# Nanobody replacements at the interface with a DUF4288 protein

The target was a DUF4288 domain-containing protein from Bacillaceae.

Target sequence: MTIYLIQFEAIPHTDNPESEECVGAFVNCWVKSTNTKLALNKAKKYVNNQGWEVISIEDQFIASRDMYLGETEEDEELLESFDKAMREGISAFFYKYEEYEDLDENESDIIH

Starting nanobody, numbered sequentially: QVQLVESGGGLVQVGGSLRLSCVVSGSTFRLSPVGWYRQAPGKRREMVADIFTDRLKRYAGSVKGRFTISRDNAKKTSYLQMNNVKPEDTGVYYCRLQGSDDYWGQGTQVTVSS

Nothing was measured in the laboratory; all structures and outcomes were computer predictions.

## CDR2 and the flanking loops

The first candidate put histidine in place of the binder's Phe52, which lay against target Gln7, Phe26, Val27, Asn28 and Tyr95. It was predicted to be a worse binder, so the starting design remained the baseline. His52 hydrogen-bonded to Asn28 but lost Tyr95, and binder Glu46 came near the like-charged target Asp102. The smaller, more polar ring probably covered this patch less well.

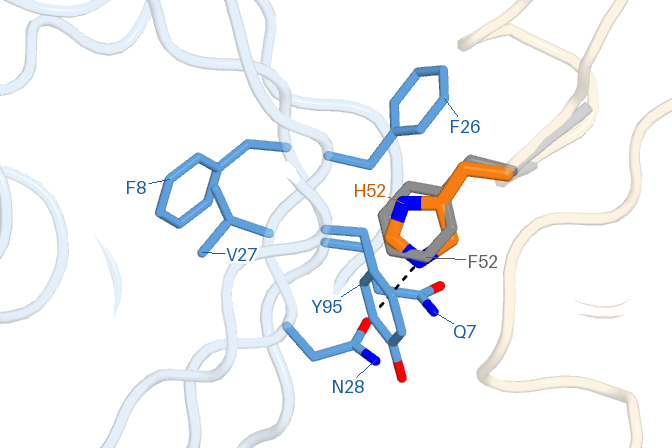
Histidine (orange) in place of Phe52 (gray), with target Gln7, Phe26, Val27, Asn28 and Tyr95 (blue). Throughout, dashed lines are the polar contacts of just the one model drawn; the discussion ignores those that don't recur across predictions.

Leucine in place of Phe52 was then paired with alanine in place of Ser100, a CDR3 residue hydrogen-bonded to target Glu77. For this variant, the predicted affinity declined. Leu52 retained only target Phe26, suggesting insufficient reach. Ala100 touched Glu77 and made a backbone hydrogen bond to target Glu74, which lost its bond to binder Ser27.

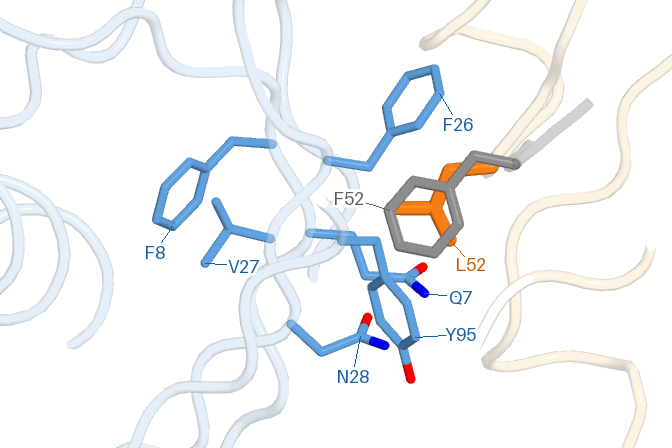
Leucine in place of Phe52, with target Gln7, Phe26, Val27, Asn28 and Tyr95.

Leucine in place of Phe52 was also tested with glycine in place of Ser100, removing the hydroxyl that bonded to target Glu77. The modelled complex was probably looser than the baseline. Gly100 still held Glu77 through its backbone, but Leu52 again reached only target Phe26.

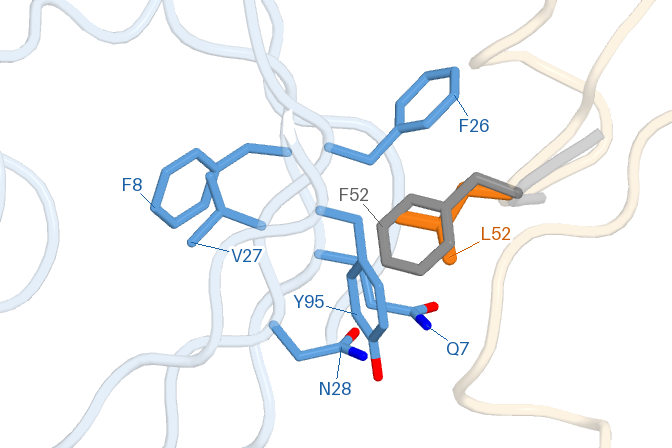
Leucine in place of Phe52, near target Gln7, Phe26 and Asn28.

The next candidate had arginine in place of Ser100 and threonine in place of Leu31. This CDR1 leucine contacted target Leu5, Tyr68 and Leu78, and its backbone bonded to Asn28 and Tyr95. The predicted hold on the target was essentially unchanged, and neither replacement was kept. Thr31 preserved only the Asn28 bond, while Arg100 formed a salt bridge with target Glu77. Loss and gain may have cancelled.

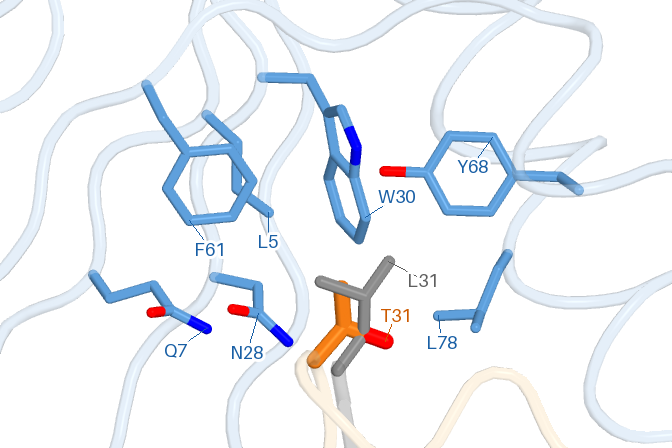
Threonine in place of Leu31, with target Leu5, Asn28, Tyr68 and Leu78.

Proline in place of Ser100, the partner of target Glu77, was combined with leucine in place of Phe52. The prediction was a worse binder. Pro100 rested against target Glu74, Glu77 and Phe93 without hydrogen bonding, and Leu52 kept only Phe26. The shared leucine was the likeliest liability in these pairings, although it was never tested alone.

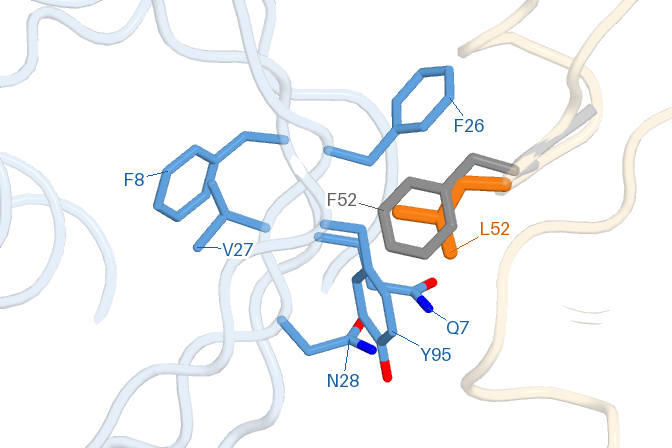
Leucine in place of Phe52, beside target Phe26, Val27 and Tyr95.

Histidine in place of Phe52 returned alongside lysine in place of Tyr59, which had no stable target contact. Computed affinity fell sharply. His52 bonded to target Asn28 but missed Val27 and Tyr95, while Lys59 only grazed target Tyr100. The drop appeared larger than with histidine alone, which the contacts did little to explain.

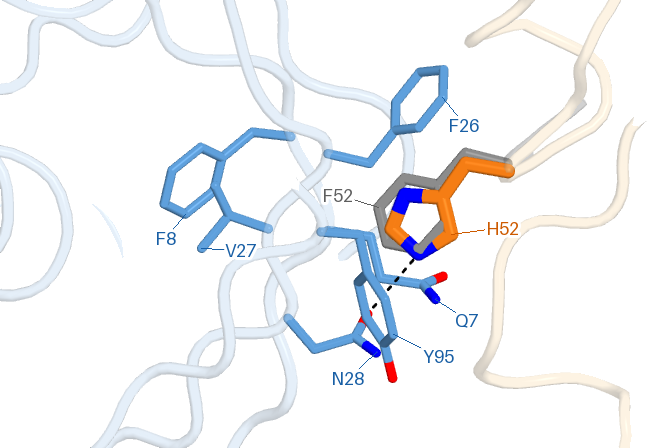
Histidine in place of Phe52, with target Gln7, Phe26, Val27 and Asn28.

## CDR1 and CDR3 near the acidic helix

One candidate carried proline in place of Ser32, which hydrogen-bonded to target Glu74, and lysine in place of Gly99, which brushed target Glu74 and Tyr95. Binding was predicted to be far looser than the baseline. The nanobody could not be placed reliably, so no new contacts could be assigned. Either replacement might have distorted its loop, since proline restricts the backbone and glycine permits conformations that lysine disfavors.

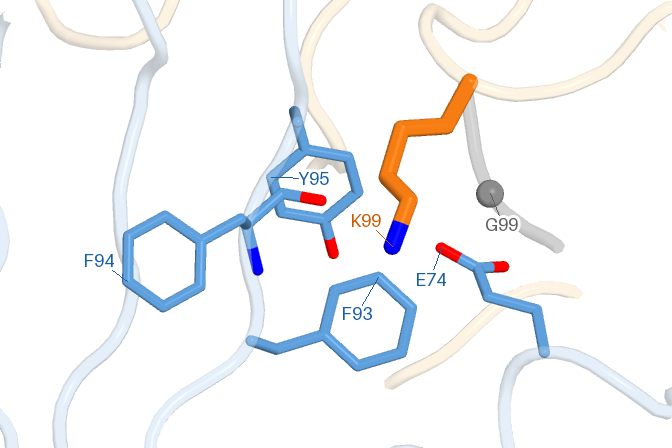
Lysine in place of Gly99, overlaid on the earlier design's pose, with target Glu74, Phe93 and Tyr95.

Phenylalanine was introduced in place of both Thr28, which hydrogen-bonded to target Asp75, and Gln98, which touched target Tyr95. The modelled hold tightened, and this candidate became the baseline. Phe28 exchanged the Asp75 bonds for contact with target Met67 and Leu78. Phe98 stayed against Tyr95, which binder Phe52 no longer reached. Burying more nonpolar surface plausibly helped, but neither ring could be credited separately.

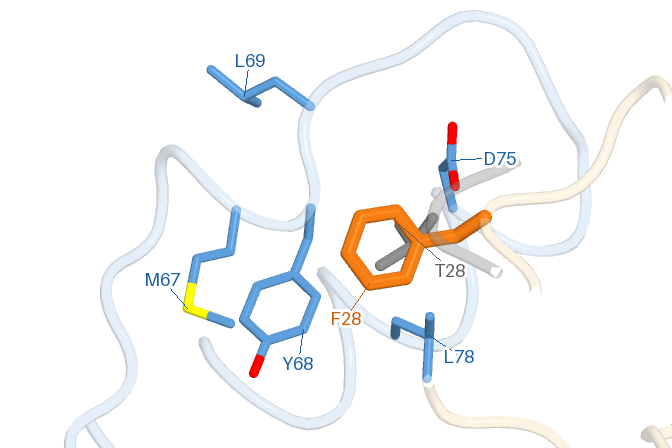
Phenylalanine in place of Thr28, with target Met67, Tyr68, Asp75 and Leu78.

Lysine in place of Ser100, still bonded to target Glu77, was tested alone. The change was predicted to be neutral and was not retained. The pose shifted, with Lys100 touching target Phe93 and holding Glu77 through its backbone. No salt bridge formed, which may explain why the added charge brought no benefit.

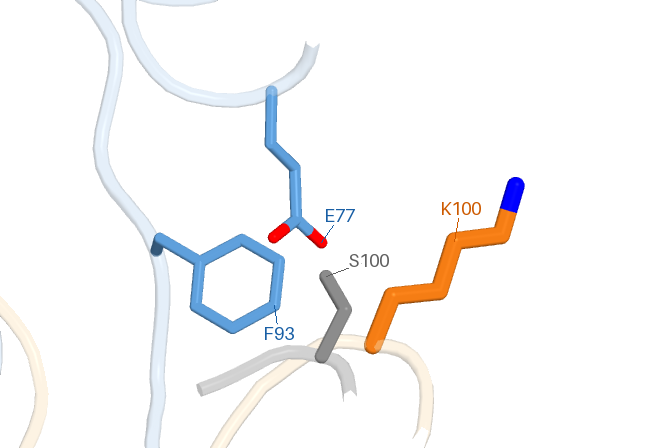
Lysine in place of Ser100, with target Glu77 and Phe93.

## CDR1 and CDR2 along the target's strands

The following candidate had serine in place of Arg30, then only lightly touching target Gln7 and Phe61, and tyrosine in place of Leu56, which contacted target Phe8 and Glu58. Its predicted affinity declined. Ser30 made no lasting contact, whereas Tyr56 added target Glu9 and hydrogen bonds to Ser56, Ile57 and Glu58. These richer contacts did not explain the decline; losing arginine's charge near an acidic target may have mattered.

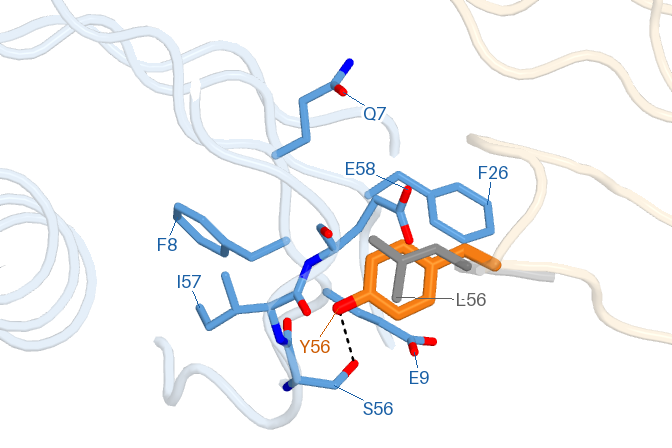
Tyrosine in place of Leu56, with target Phe8, Glu9, Ser56, Ile57 and Glu58.

Histidine in place of Arg55 was coupled with threonine in place of Arg58. Arg55 had formed a salt bridge with target Glu58, and Arg58 had lain against target Phe26 and Tyr97. The computed result was probably looser binding than the baseline. His55 touched Glu58 without the bridge, and Thr58 only skimmed target Glu9 and Phe26. Lost charge and lost reach were both plausible causes.

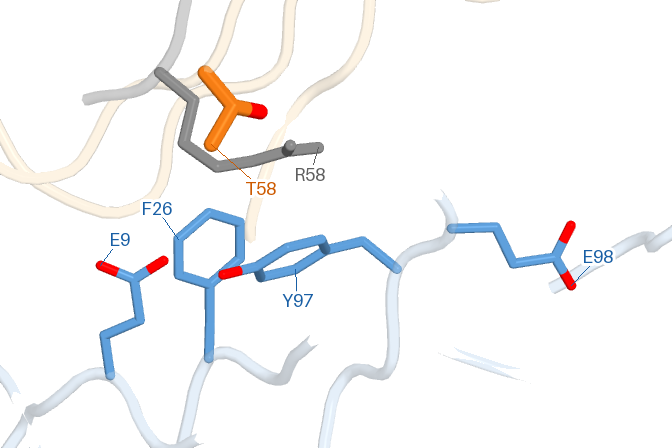
Threonine in place of Arg58, with target Glu9, Phe26 and Tyr97.

Another candidate put threonine in place of Gly26, which grazed target Thr72, and isoleucine in place of Phe52, which covered target Gln7, Phe26, Val27 and Asn28. The predicted hold loosened greatly. The pose shifted, Thr26 found no steady partner, and Ile52 touched only target Phe26 and Tyr97. Binder Asp50 and Thr53 also lost contacts, suggesting that the branched side chain seated CDR2 poorly.

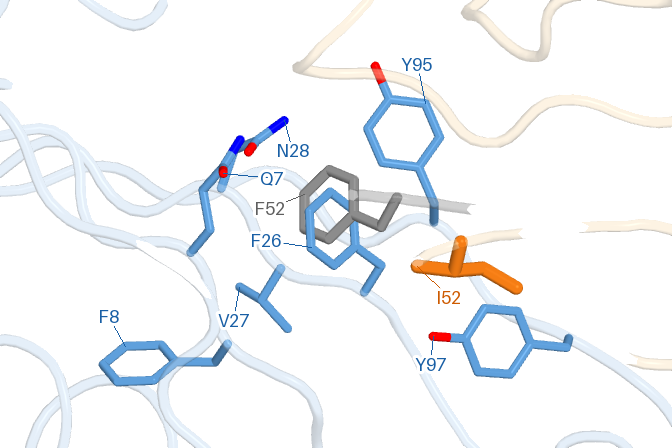
Isoleucine in place of Phe52, with target Gln7, Phe26, Asn28 and Tyr97.

## The helical edge of the site

Leucine in place of Gly26 was paired with arginine in place of Tyr103. The old residues made only glancing contact, Gly26 with target Thr72 and Tyr103 with target Glu73 and Glu74. This was predicted to be a better binder and became the baseline. In a shifted pose, Leu26 met target Glu74, Asp75 and Leu78, while Arg103 formed salt bridges with Glu73 and Glu74. Binder Val2 also engaged Glu74 as Ser32 released it. Added packing and complementary charge may both have contributed.

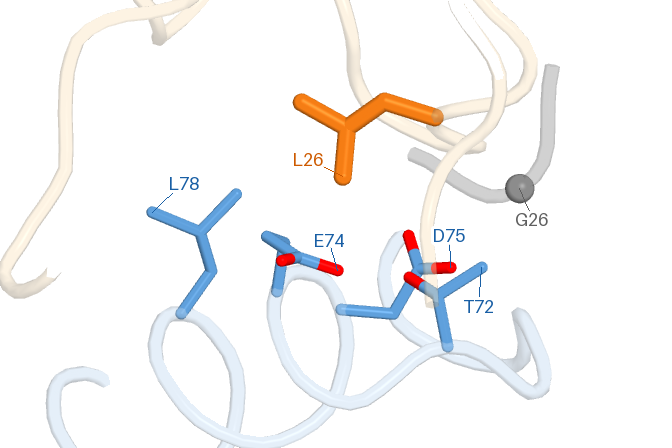
Leucine in place of Gly26, with the old binder overlaid on the new pose, beside target Glu74, Asp75 and Leu78.

Methionine in place of the new Leu26 was tested with serine in place of Phe98, which now contacted target Phe26 and Tyr95. Predicted affinity declined. Met26 kept leucine's partners, but Ser98 retained only Tyr95, and binder Phe28 lost target Phe61. Removing the ring at position 98 was the more likely cause, though it was not isolated.

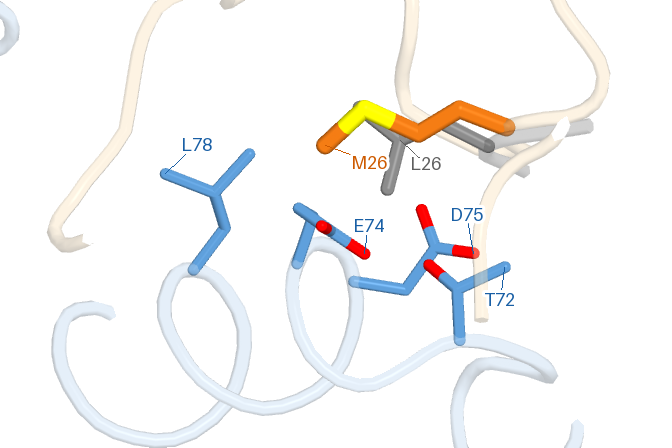
Methionine in place of Leu26, with target Thr72, Glu74, Asp75 and Leu78.

## The central strands and adjoining helices

The next replacements were asparagine in place of Arg55, salt-bridged to target Glu58, and tryptophan in place of Arg58, which touched target Tyr97 and bonded to the Glu98 backbone. The modelled complex was probably looser than the baseline. Trp58 contacted target Phe26, Tyr97 and His112, but Asn55 scarcely reached Glu58, and binder Thr53 lost its bond there. Aromatic contact apparently did not compensate for removing both arginines.

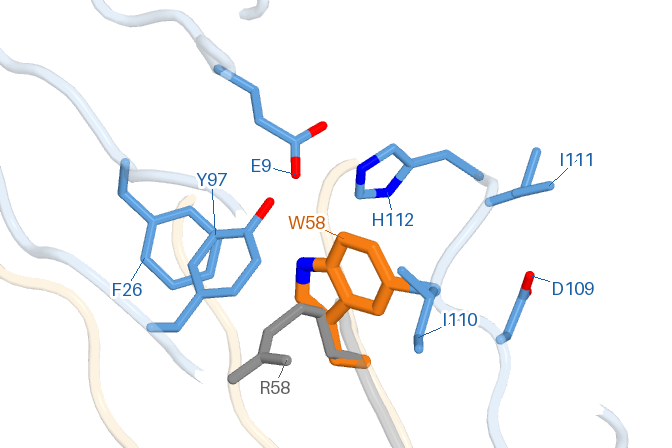
Tryptophan in place of Arg58, with target Phe26, Tyr97 and His112.

Glutamine was placed alone at Leu31, which sat against target Leu5, Tyr68 and Leu78 with a backbone bond to Asn28. The predicted hold tightened, making this the new baseline. Gln31 preserved those contacts and added a hydrogen bond to Tyr68 and a backbone bond to target Gln7. It seemed long enough to fill leucine's space while offering a polar tip to the tyrosine.

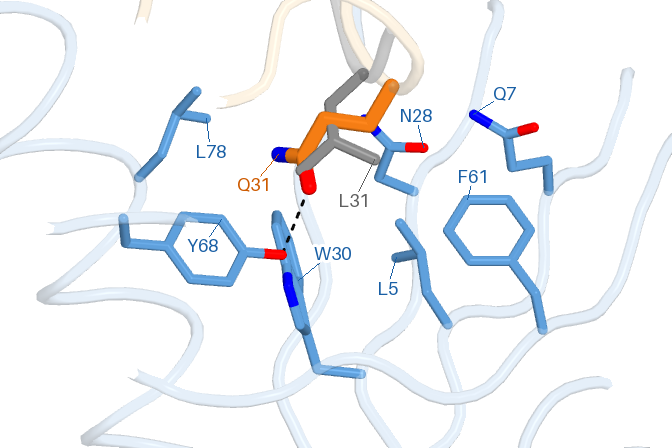
Glutamine in place of Leu31, with target Leu5, Gln7, Asn28, Tyr68 and Leu78.

Methionine in place of Phe52, still covering target Gln7, Phe26, Val27 and Asn28, was also tested singly. The prediction was a much worse binder. Met52 lost Asn28, and binder Val2 and Leu26 lost target Glu74 elsewhere in the interface. A flexible chain apparently could not position the nanobody as the rigid ring did.

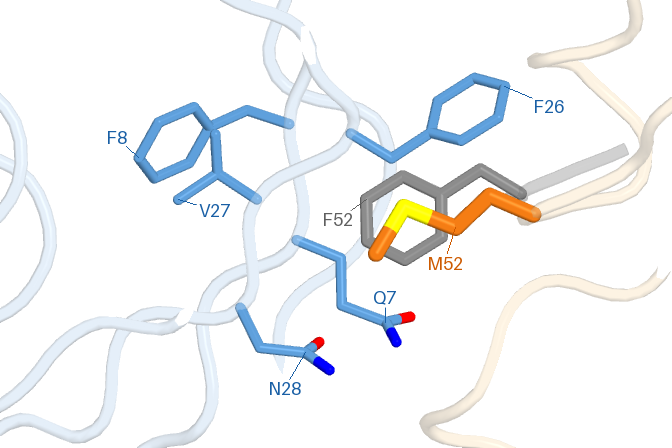
Methionine in place of Phe52, with target Gln7, Phe26, Val27 and Asn28.

A further candidate had asparagine in place of Arg30 and valine in place of Leu56. Arg30 now touched target Phe61 and formed a salt bridge with Asp59, while Leu56 contacted target Glu9, Phe26 and Glu58. Computed affinity declined. Asn30 merely brushed target Gln7, and both Val56 and binder Thr53 lost Glu58. The shorter side chains probably weakened the grip on this acidic strand.

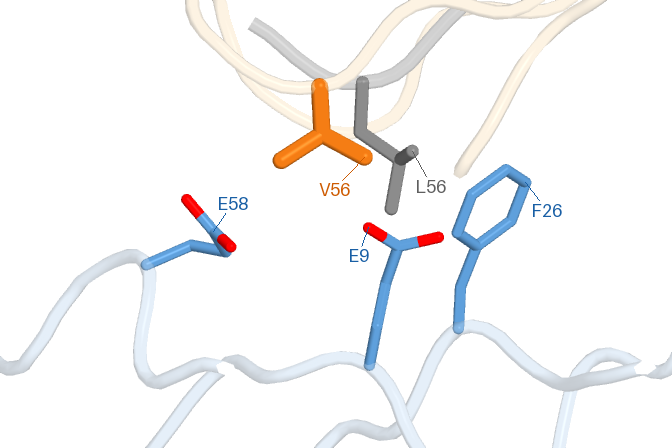
Valine in place of Leu56, with target Glu9, Phe26 and Glu58.

Leucine in place of Gln31 and glutamine in place of Phe98 restored two starting residues. Gln31 had bonded to target Gln7, Asn28 and Tyr68, and Phe98 had contacted target Phe26 and Tyr95. Binding was predicted to be looser than the baseline. Leu31 lost the Gln7 and Tyr68 bonds, and Gln98 lost Phe26. This agreed with the earlier preference for Gln31 but left position 98's share unresolved.

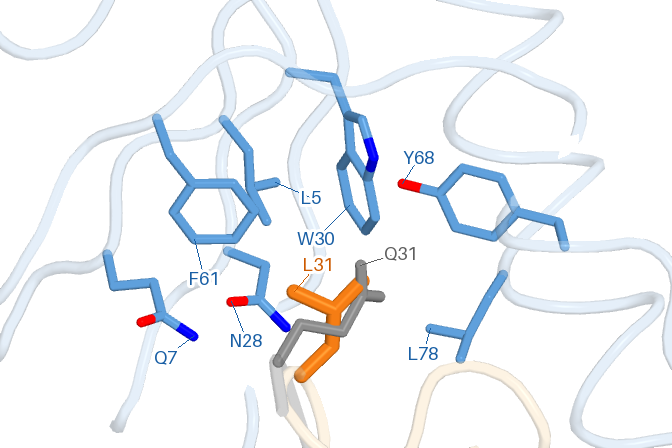
Leucine in place of Gln31, with target Leu5, Gln7, Asn28 and Tyr68.

## What the predictions favored

The best design carried Leu26, Phe28, Gln31, Phe98 and Arg103. It had a confidently modelled interface and was predicted to bind far better than the starting nanobody.

Final sequence: QVQLVESGGGLVQVGGSLRLSCVVSLSFFRQSPVGWYRQAPGKRREMVADIFTDRLKRYAGSVKGRFTISRDNAKKTSYLQMNNVKPEDTGVYYCRLFGSDDRWGQGTQVTVSS

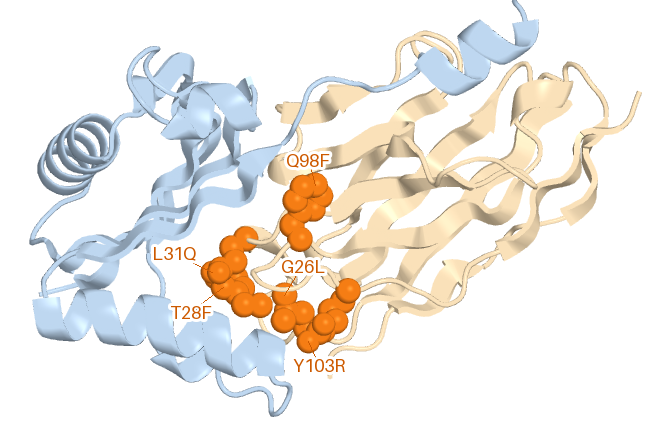
The final complex, with the target pale blue, the binder pale orange and side chains differing from the start as orange spheres.

On the target's strands, the predictions favored phenylalanine at binder position 52, against target Gln7, Phe26, Val27 and Asn28, and glutamine at 31, bonded to target Tyr68. Both preferences were supported by single replacements. Paired replacements supported nonpolar bulk at 26 and 28, against the target's helices, and an aromatic ring at 98, beside target Phe26 and Tyr95.

The acidic rim appeared to suit arginine at 103 for target Glu73 and Glu74, at 30 for Asp59 and at 55 for Glu58, with Leu56 and Arg58 retained nearby. Positive charge at 100 brought no evident gain. The predictions argued against replacing Phe52, removing the interface arginines, or combining Pro32 with Lys99.